# Binding a Hemerythrin-like Domain around a Helical Tryptophan

## The site

A tryptophan dominates this site: a broad aromatic surface on a helical face otherwise rich in acidic side chains. The target is a hemerythrin-like domain-containing protein from a Deltaproteobacteria bacterium, and the binder is an antibody Fv with a heavy chain (HC) and a light chain (LC). No experiment stands behind this account; structures and binding outcomes alike are computed.

Target sequence: MTSFDALESAHRDIVPRLQMLCDAVRDAGEKDQLVFFDEIRVRIEKAHSVDELLEPFMALSTSAFRGFAMNWESIAILDEVLETSSHISEILARGEETVH

Starting design: VH: EVQLVESGGGLVQPGGSLRLSCAASGFTDSLPLIHWVRQAPGKGLEWVAYILTKYGLTSYADSVKGRFTISADTSKNTAYLQMNSLRAEDTAVYYCARPDYDDDDNEMRVYWGQGTLVTVSS VL: DIQMTQSPSSLSASVGDRVTITCRASQSIINRLAWYQQKPGKAPKLLIYSASTLQSGVPSRFSGSRSGTDFTLTISSLQPEDFATYYCQQMRISRWTFGQGTKVEIK

The two are predicted to dock like this:
């Protein structure tokens, strides 16, 4: 299975969920959380290559260390984002071809 | 009294479709987060899907992705599981479940329906 | 996804025995673990949530504990009505996972 497109998967699956997260943290009035997650969303949305995913995926994977006090809805959405980005990262690590 | 009631189960041939309903009553808020969990005869519990209704977030187990669709109508306090392309291994009792999460206490209780049986048999 | 490894798969015990069932999570779930009792033909019944908080109406002979990613359900003095299958469940992330179950049979 060589047809996995990590960039397309990030745009299709992660960007919409990050938008939902941004909506939830905005509804909660959490300005610092909104700035942090919206910057990540924009970077993934504008990425043109897998290499451009590395920094935003690292920022997601370490978001728990930021000390944000997130409400339960925001945590549920973030958990789904992290599961998806972790899944893409695992596929890249195991099946990444040196490329084309 | 809080209650979840599943309906819509029955006998169906492989490749067929069914829609399950989960009607919620007695809760003070709308239908915020609903899960479907199934149990094949003699087997353990398997999570199937959830919906977080306010933001439209859905998630599916790999075994059902592409075939099942979870949705909700909050005006009716009802969640749905549309099951297409059914297979024998989808035979199970299907439960809906609703976590009741308290941010202040980090406590989470879960309410379960009584289940509805889906039998997929040729 | 988070895997829950439950043991034993089954056990037989006498009325009055102390029974211990364990679950291990493949990663930290903090205290977000529930224990259920299930009897044939019935939905799972919540016994314990948040690893150690007893659900209302559940007899005090049931208790839960946590050590890191290891979780334990204890029945201090087994009663005839405790014949059932028991499951653990992680609720740390919304993609729920369950232990495979432990069937408790009364001698």
């Amino acid at each position: 299975m060589t047809s996995f497109d990590a960039l397309e998967s990030a745009h299709r699956d992660i960007v919409p969920r990050l938008q939902m997260l941004c909506d939830a943290v905005r509804d909660a009035g959490e300005k610092d959380q909104l700035v942090f997650f919206d910057e990540i969303r924009v970077r993934i949305e504008k990425a043109h290559s897998v290499d451009e995913l590395l920094e935003p995926f690292m920022a997601l994977s370490t978001s728990a260390f930021r000390g944000f006090a997130m409400n339960w809805e925001s945590i549920a959405i973030l958990d789904e984002v992290l599961e998806t980005s972790s899944h893409i990262s695992e596929i890249l690590a195991r099946g990444e071809e040196t490329v084309h | 009294e809080v209650q979840l009631v599943e309906s819509g189960g029955g006998l169906v041939q492989p490749g067929g479709s069914l829609r399950l309903s989960c009607a919620a009553s007695g809760f003070t808020d709308s239908l915020p987060l609903i899960h479907w969990v199934r149990q094949a005869p003699g087997k353990g519990l398997e999570w199937v899907a959830y919906i977080l209704t306010k933001y439209g977030l859905t998630s599916y187990a790999d075994s059902v992705k592409g075939r099942f669709t979870i949705s909700a109508d909050t005006s009716k306090n009802t969640a749905y599981l549309q099951m297409n392309s059914l297979r024998a291994e989808d035979t199970a009792v299907y439960y809906c479940a609703r976590p009741d999460y308290d941010d202040d206490d980090n406590e989470m209780r879960v309410y379960w329906g009584q289940g509805t049986l889906v039998t997929v048999s040729s | 996804d988070i895997q829950m490894t439950q043991s034993p798969s089954s056990l037989s015990a006498s009325v009055g025995d102390r029974v211990t069932i364990t679950c291990r999570a493949s990663q930290s779930i903090i205290n977000r673990l529930a224990w259920y009792q299930q009897k044939p033909g019935k939905a799972p019944k919540l016994l314990i949530y948040s690893a150690s908080t007893l659900q209302s109406g559940v007899p005090s002979r049931f208790s839960g504990s946590r050590s890191g990613t290891d979780f334990t359900l204890t029945i201090s003095s087994l009663q005839p009505e405790d014949f059932a299958t028991y499951y653990c469940q992680q609720m740390r992330i919304s993609r729920w996972t369950f232990g495979q179950g432990t069937k408790v049979e009364i001698k």

Numbering runs sequentially along each chain as shown. The tryptophan is Trp72. In the starting model, HC Pro32, Leu33, Leu52, Tyr101 and Asp103 all contact it. HC Tyr55 and Leu57 reach the neighbouring helices, while LC Arg92 forms a salt bridge with target Asp79. The starting design is the first incumbent, and each candidate is built on the incumbent of its moment.

## CDR-H2 and the edges of Trp72

The first candidate combines HC mutations L52F, L57F and Y101L. Leu52 touches Trp72 and Ile77; Leu57 covers Arg17, Met20, Ile77 and Glu80; Tyr101 lies against Trp72. Carrying L52F, L57F and Y101L, the binder is predicted to bind worse than the incumbent, which stays. The pose shifts: Phe52 meets Glu73 and Ala76, Phe57 keeps only Ile77 and Glu80, and Leu101 stays on Trp72. The larger phenylalanines probably fit this surface less well than leucine.

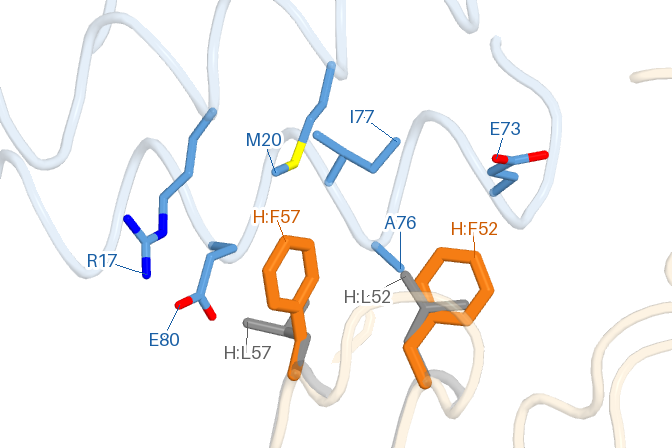
HC L52F and L57F near target Arg17, Met20, Glu73, Ala76, Ile77 and Glu80, with the old binder laid onto the new pose; old side chains are gray, new ones orange and target residues blue. Throughout, dashed lines are the polar contacts of just the one model drawn; the discussion ignores those that don't recur across predictions.

The next candidate carries HC L33S and LC I93L. Leu33 contacts Trp72, and Ile93 contacts Asp79. The L33S/I93L mutant should, by prediction, bind the target more avidly than the incumbent, and it becomes the new one. Ser33 has no lasting contact, Leu93 remains against Asp79, and HC Tyr55 now also touches Asp27. These contacts do not clearly explain the gain.

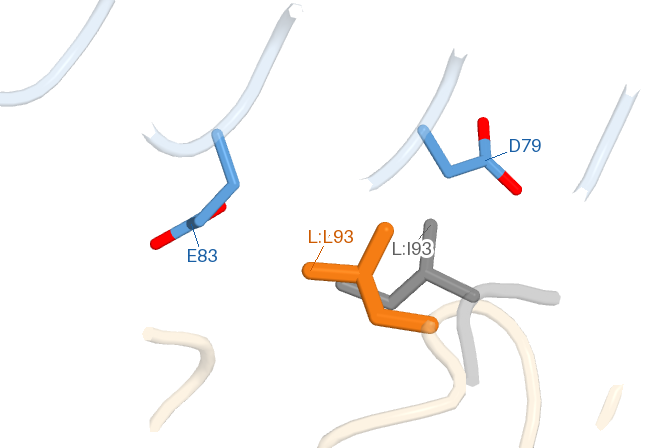
LC I93L near target Asp79 and Glu83.

## CDR-H3 and the light-chain edge

Three mutations follow: HC S33H and Y101F, with LC R95L. Ser33 touches nothing steadily, Tyr101 lies on Trp72, and Arg95 only grazes Glu80. What the S33H/Y101F/R95L variant does to predicted binding, relative to the incumbent, is reduce it greatly, so it is dropped. The model offers no trustworthy pose, leaving the new contacts unknown and the cause unresolved among the three.

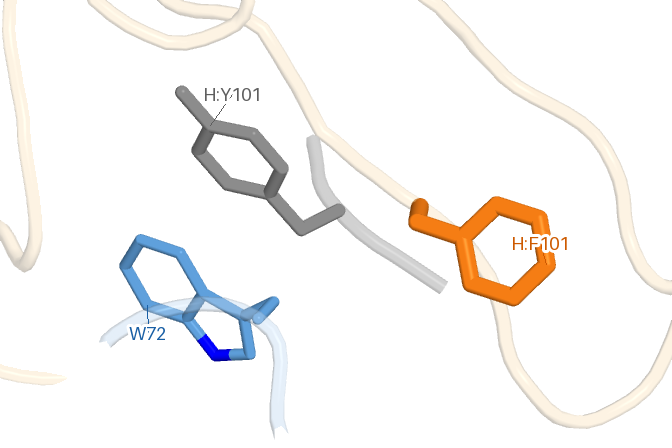
HC Y101F near target Trp72, with the variant laid onto the earlier design's pose.

Another candidate joins HC Y101F to LC L93I and R95L, replacing the tyrosine on Trp72, the leucine on Asp79 and the arginine beside Glu80. Carrying Y101F, L93I and R95L, the binder is predicted to bind far worse than the incumbent, which is retained. Again the pose is too uncertain to read, and the contacts give no reason.

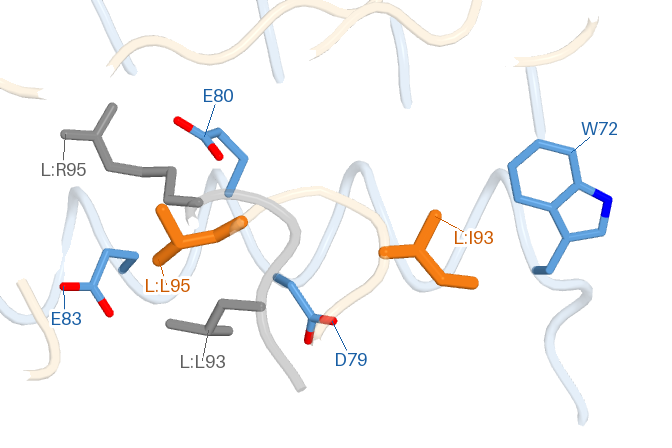
LC L93I and R95L near target Trp72, Asp79, Glu80 and Glu83, with the variant laid onto the earlier design's pose.

HC Y101F and LC R95L then appear as a pair, at the same Trp72 and Glu80 contacts. The Y101F/R95L mutant should, by prediction, bind the target much less avidly than the incumbent, which remains in place. No reliable pose emerges. The pair alone is thus enough for a large predicted loss, without S33H or L93I, though neither member can be singled out.

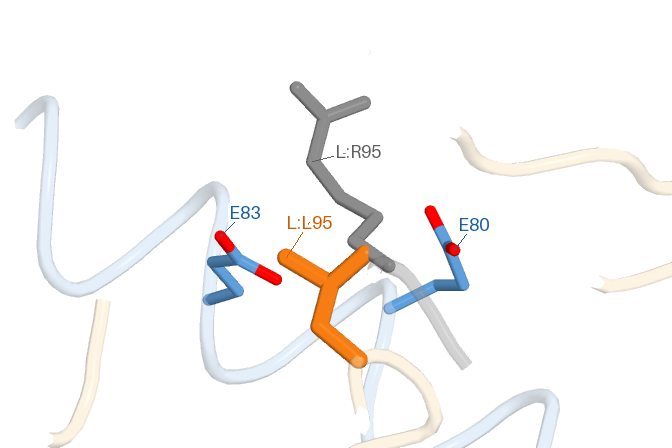
LC R95L near target Glu80 and Glu83.

## The heavy-chain loops together

HC P32L and Y55D come next. Pro32 rests on Trp72. Tyr55 is more deeply engaged, touching Asp23, Ala24, Asp27, Glu73 and Ile77 and hydrogen-bonding to Asp27. What the P32L/Y55D variant does to predicted binding, relative to the incumbent, is reduce it sharply; the incumbent stands. The new contacts cannot be trusted, but an aspartate among Asp23, Asp27 and Glu73 would probably meet charge repulsion.

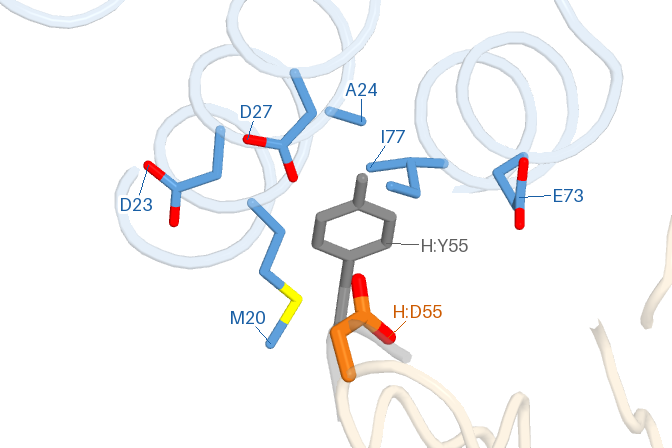
HC Y55D near target Met20, Asp23, Ala24, Asp27, Glu73 and Ile77, with the variant laid onto the earlier design's pose.

The following candidate carries HC Y50H, L52D and Y101T. Tyr50 hydrogen-bonds to Glu80, Leu52 contacts Trp72, Glu73 and Ile77, and Tyr101 covers Trp72. Carrying Y50H, L52D and Y101T, the binder is predicted to bind far worse than the incumbent, and it is set aside. Its pose is unresolved. One likely contributor is the charged Asp52, which would replace a greasy side chain close to acidic Glu73.

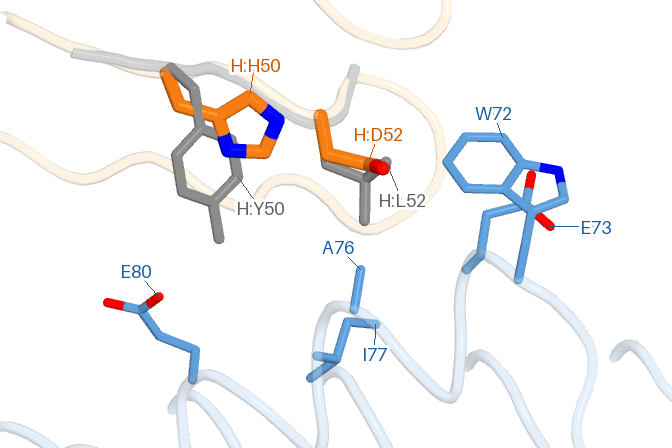
HC L52D and Y50H near target Trp72, Glu73, Ala76, Ile77 and Glu80, with the variant laid onto the earlier design's pose.

HC L31P and D103S are paired next. Leu31 has no steady contact, whereas the Asp103 side chain hydrogen-bonds to the backbone of Trp72 and also touches that residue. The L31P/D103S mutant should, by prediction, bind the target far less avidly than the incumbent, which is kept. Neither Pro31 nor Ser103 makes a steady contact, and Tyr55 no longer touches Asp27. Losing the aspartate's hold on Trp72 may contribute.

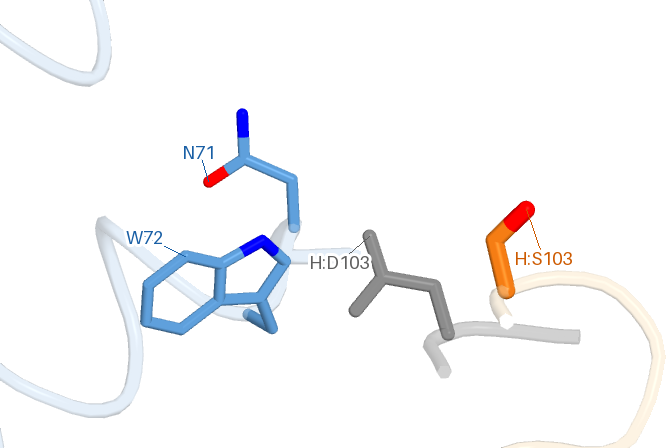
HC D103S near target Asn71 and Trp72.

HC P32W, Y55F and L57F alter three contact residues at once: Pro32 on Trp72, Tyr55 with its hydrogen bond to Asp27, and Leu57 over Arg17, Met20, Ile77 and Glu80. What the P32W/Y55F/L57F variant does to predicted binding, relative to the incumbent, is reduce it by a large margin, so it goes no further. The pose is unclear. Phe55 lacks the hydroxyl of tyrosine, so the bond to Asp27 is probably lost.

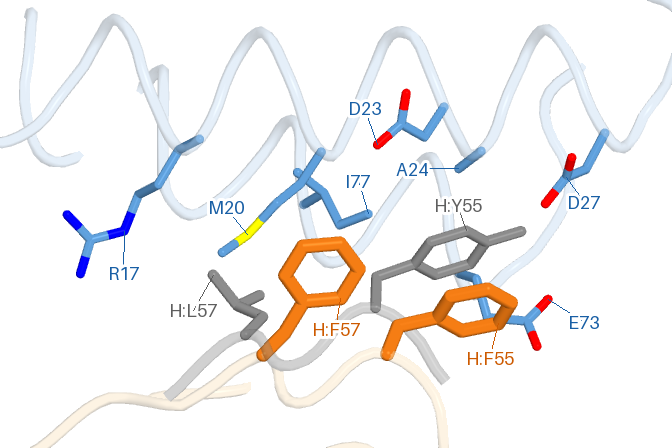
HC Y55F and L57F near target Arg17, Met20, Asp23, Ala24, Asp27, Glu73 and Ile77, with the variant laid onto the earlier design's pose.

HC Y55W, Y101F and D103L again replace the Asp27-bonded tyrosine, the tyrosine on Trp72 and the aspartate bound to the Trp72 backbone. Carrying Y55W, Y101F and D103L, the binder is predicted to bind much worse than the incumbent, which holds its place. No dependable contacts can be read. Leucine's nonpolar side chain cannot replace the hydrogen bond from Asp103, a plausible part of the loss.

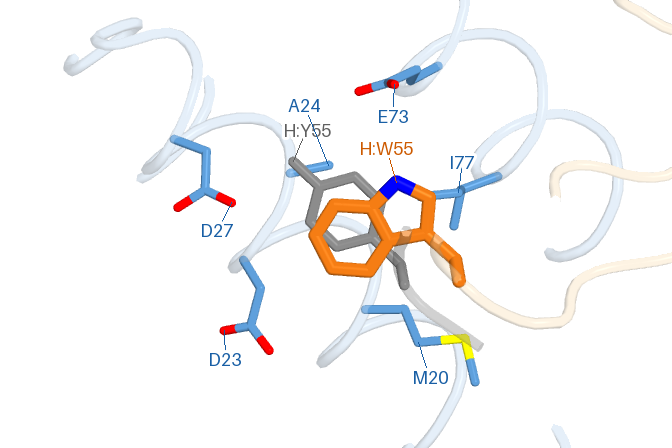
HC Y55W near target Met20, Asp23, Ala24, Asp27, Glu73 and Ile77.

## CDR-H1, CDR-H3 and the light chain

HC S33H and Y101F return, now with HC R109G. Ser33 and Arg109 have no steady contacts; Tyr101 lies on Trp72. The S33H/Y101F/R109G mutant should, by prediction, bind the target more avidly than the incumbent, and it takes over. His33 and Phe101 both contact Trp72, Gly109 contacts nothing steadily, and the Asp105 side chain gains a hydrogen bond to the Trp72 backbone. Added aromatic contact from His33 may help, but the three mutations are not separated.

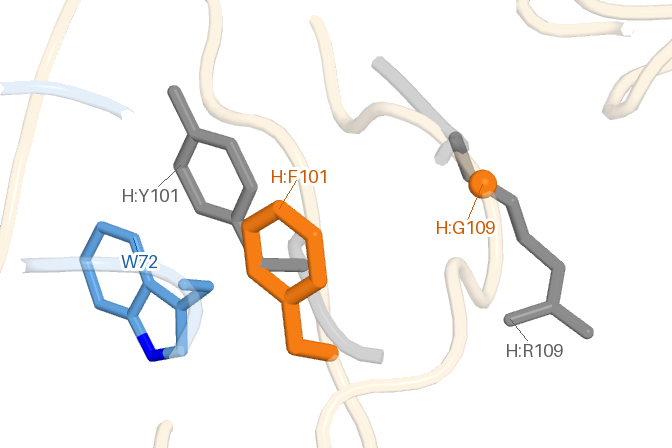
HC Y101F and R109G near target Trp72.

The next candidate carries HC L57N and F101Y with LC S94Y. Leu57 covers Arg17, Met20, Ile77 and Glu80, Phe101 lies on Trp72, and Ser94 lightly touches Ala76. What the L57N/F101Y/S94Y variant does to predicted binding, relative to the incumbent, is reduce it heavily; it is not carried forward. The pose is unreliable, though polar Asn57 is probably a poor substitute for leucine beside Met20 and Ile77.

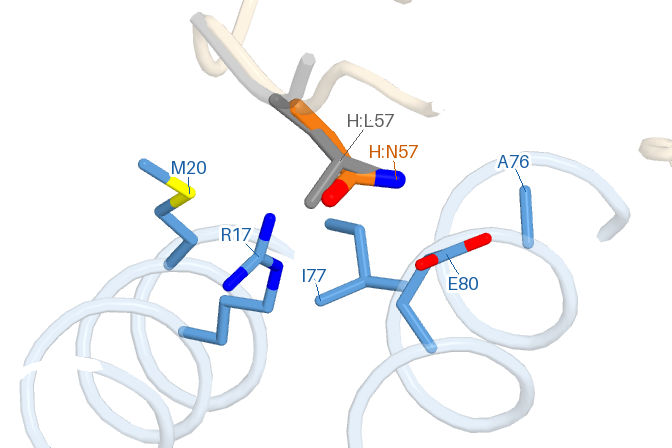
HC L57N near target Arg17, Met20, Ala76, Ile77 and Glu80.

HC E107I is then combined with LC L93I and R95L. Glu107 has no steady contact, Leu93 touches Asp79, and Arg95 grazes Glu80 and Glu83. Carrying E107I, L93I and R95L, the binder is predicted to bind better than the incumbent, and it becomes the new one. Ile93 reaches Trp72, Ile75 and Ala76, while its backbone hydrogen-bonds to Asp79. Leu95 rests on Glu80 and Glu83. LC Arg32 now pairs with Asp79, and Arg92 shifts its salt bridge to Glu83. The broader nonpolar contact of Ile93 may contribute; Ile107 touches nothing steadily.

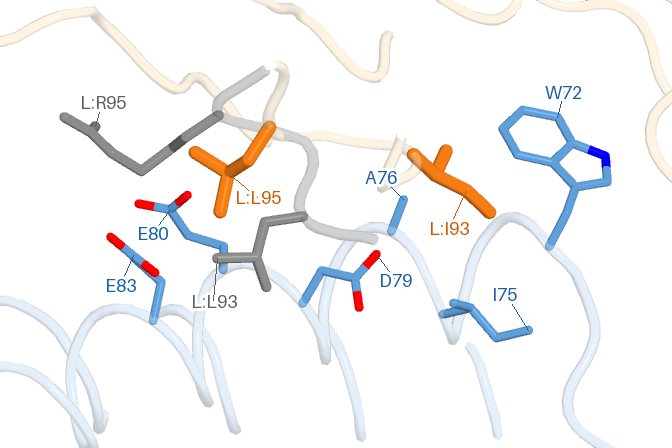
LC L93I and R95L near target Trp72, Ile75, Ala76, Asp79, Glu80 and Glu83, with the old binder laid onto the new pose.

## The centre of the interface

HC Y50W and F101Y follow. Tyr50 now makes only slight contact with Trp72 and Ala76, and Phe101 lies on Trp72. The Y50W/F101Y mutant should, by prediction, bind the target far less avidly than the incumbent, which is kept. Trp50 touches Ala76 and Glu80, Tyr101 stays on Trp72, and LC Ser94 gains a hydrogen bond to Glu80. Yet Tyr55 loses Asp27, the Thr58 backbone loses its hydrogen bond to Arg17, and LC Arg92 leaves Asp79. The bulk of Trp50 may disturb its neighbours.

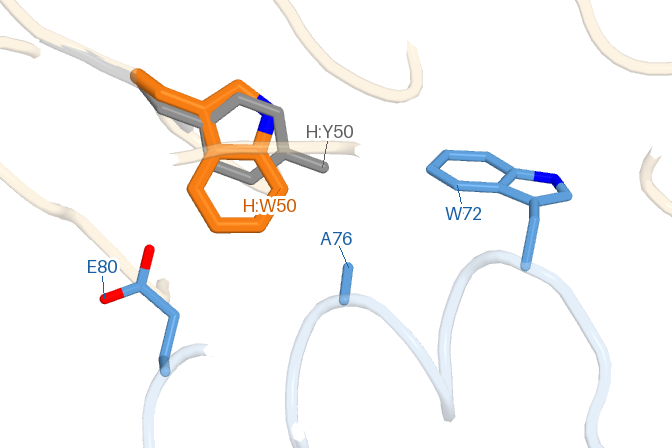
HC Y50W near target Trp72, Ala76 and Glu80.

HC Y55V and G56M are tried with LC S94I. Tyr55 keeps its wide contacts and its bond to Asp27, Gly56 grazes Met20, and the Ser94 side chain hydrogen-bonds to the backbone of Ala76. What the Y55V/G56M/S94I variant does to predicted binding, relative to the incumbent, is reduce it greatly, so the incumbent remains. The pose is not dependable. Valine is smaller than tyrosine and has no hydroxyl to bond Asp27, a likely part of the loss.

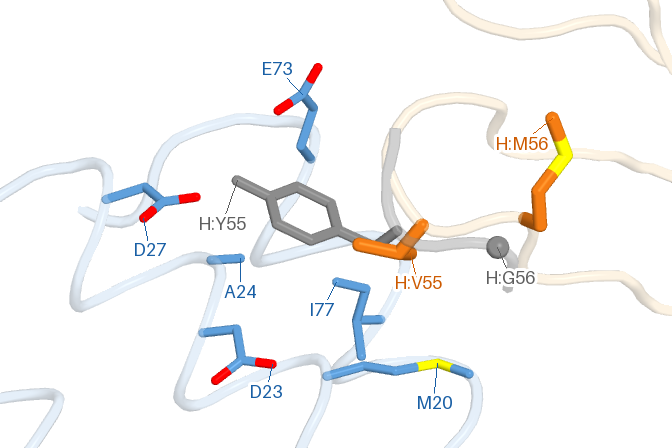
HC Y55V and G56M near target Met20, Asp23, Ala24, Asp27, Glu73 and Ile77.

## The final design

The best design overall is the E107I/L93I/R95L candidate, predicted to bind far better than the start. It differs from the start by HC L33H, Y101F, E107I and R109G and by LC R95L; LC position 93 is isoleucine again.

Final design: VH: EVQLVESGGGLVQPGGSLRLSCAASGFTDSLPHIHWVRQAPGKGLEWVAYILTKYGLTSYADSVKGRFTISADTSKNTAYLQMNSLRAEDTAVYYCARPDFDDDDNIMGVYWGQGTLVTVSS VL: DIQMTQSPSSLSASVGDRVTITCRASQSIINRLAWYQQKPGKAPKLLIYSASTLQSGVPSRFSGSRSGTDFTLTISSLQPEDFATYYCQQMRISLWTFGQGTKVEIK

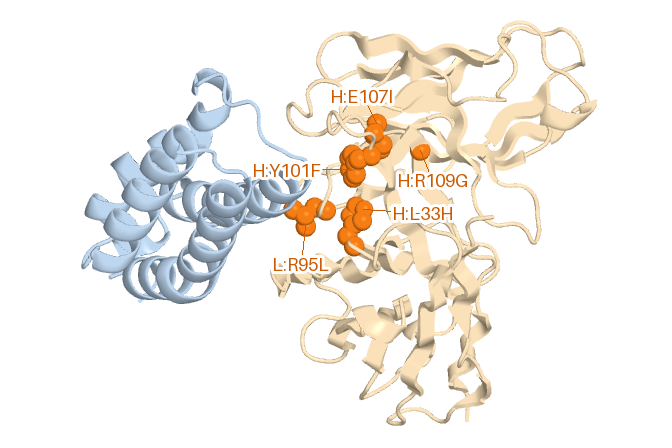
The whole final complex, with the target pale blue, the binder pale orange and side chains that differ from the start shown as orange spheres.

## What this target wants from a binder

The predictions favor a compact, largely nonpolar and aromatic cover for Trp72, supplied by HC Pro32, His33, Leu52 and Phe101. Phe101 is not favorable everywhere: it appears in both losing and winning combinations.

In CDR-H2, they favor tyrosine at 55, where aromatic contact accompanies a hydrogen bond to Asp27. Aspartate, phenylalanine, tryptophan and valine all accompany large predicted losses there, always alongside other mutations. Leucine is favored at 52 and 57; no replacement tried at either position appears in a winning candidate.

CDR-H3 appears to benefit from an aspartate near Trp72. Asp103 fills that role early and Asp105 in the final model, while both candidates that replace Asp103 fare badly.

On the light chain, arginines at 32 and 92 suit acidic Asp79 and Glu83. Ile93 and Leu95 are favored in the final setting, although the same pair accompanies a large loss in an earlier one, so their value seems to depend on context. Best avoided are new acids facing Asp23, Asp27 or Glu73, polar replacements at Leu57, and extra bulk in CDR-H2.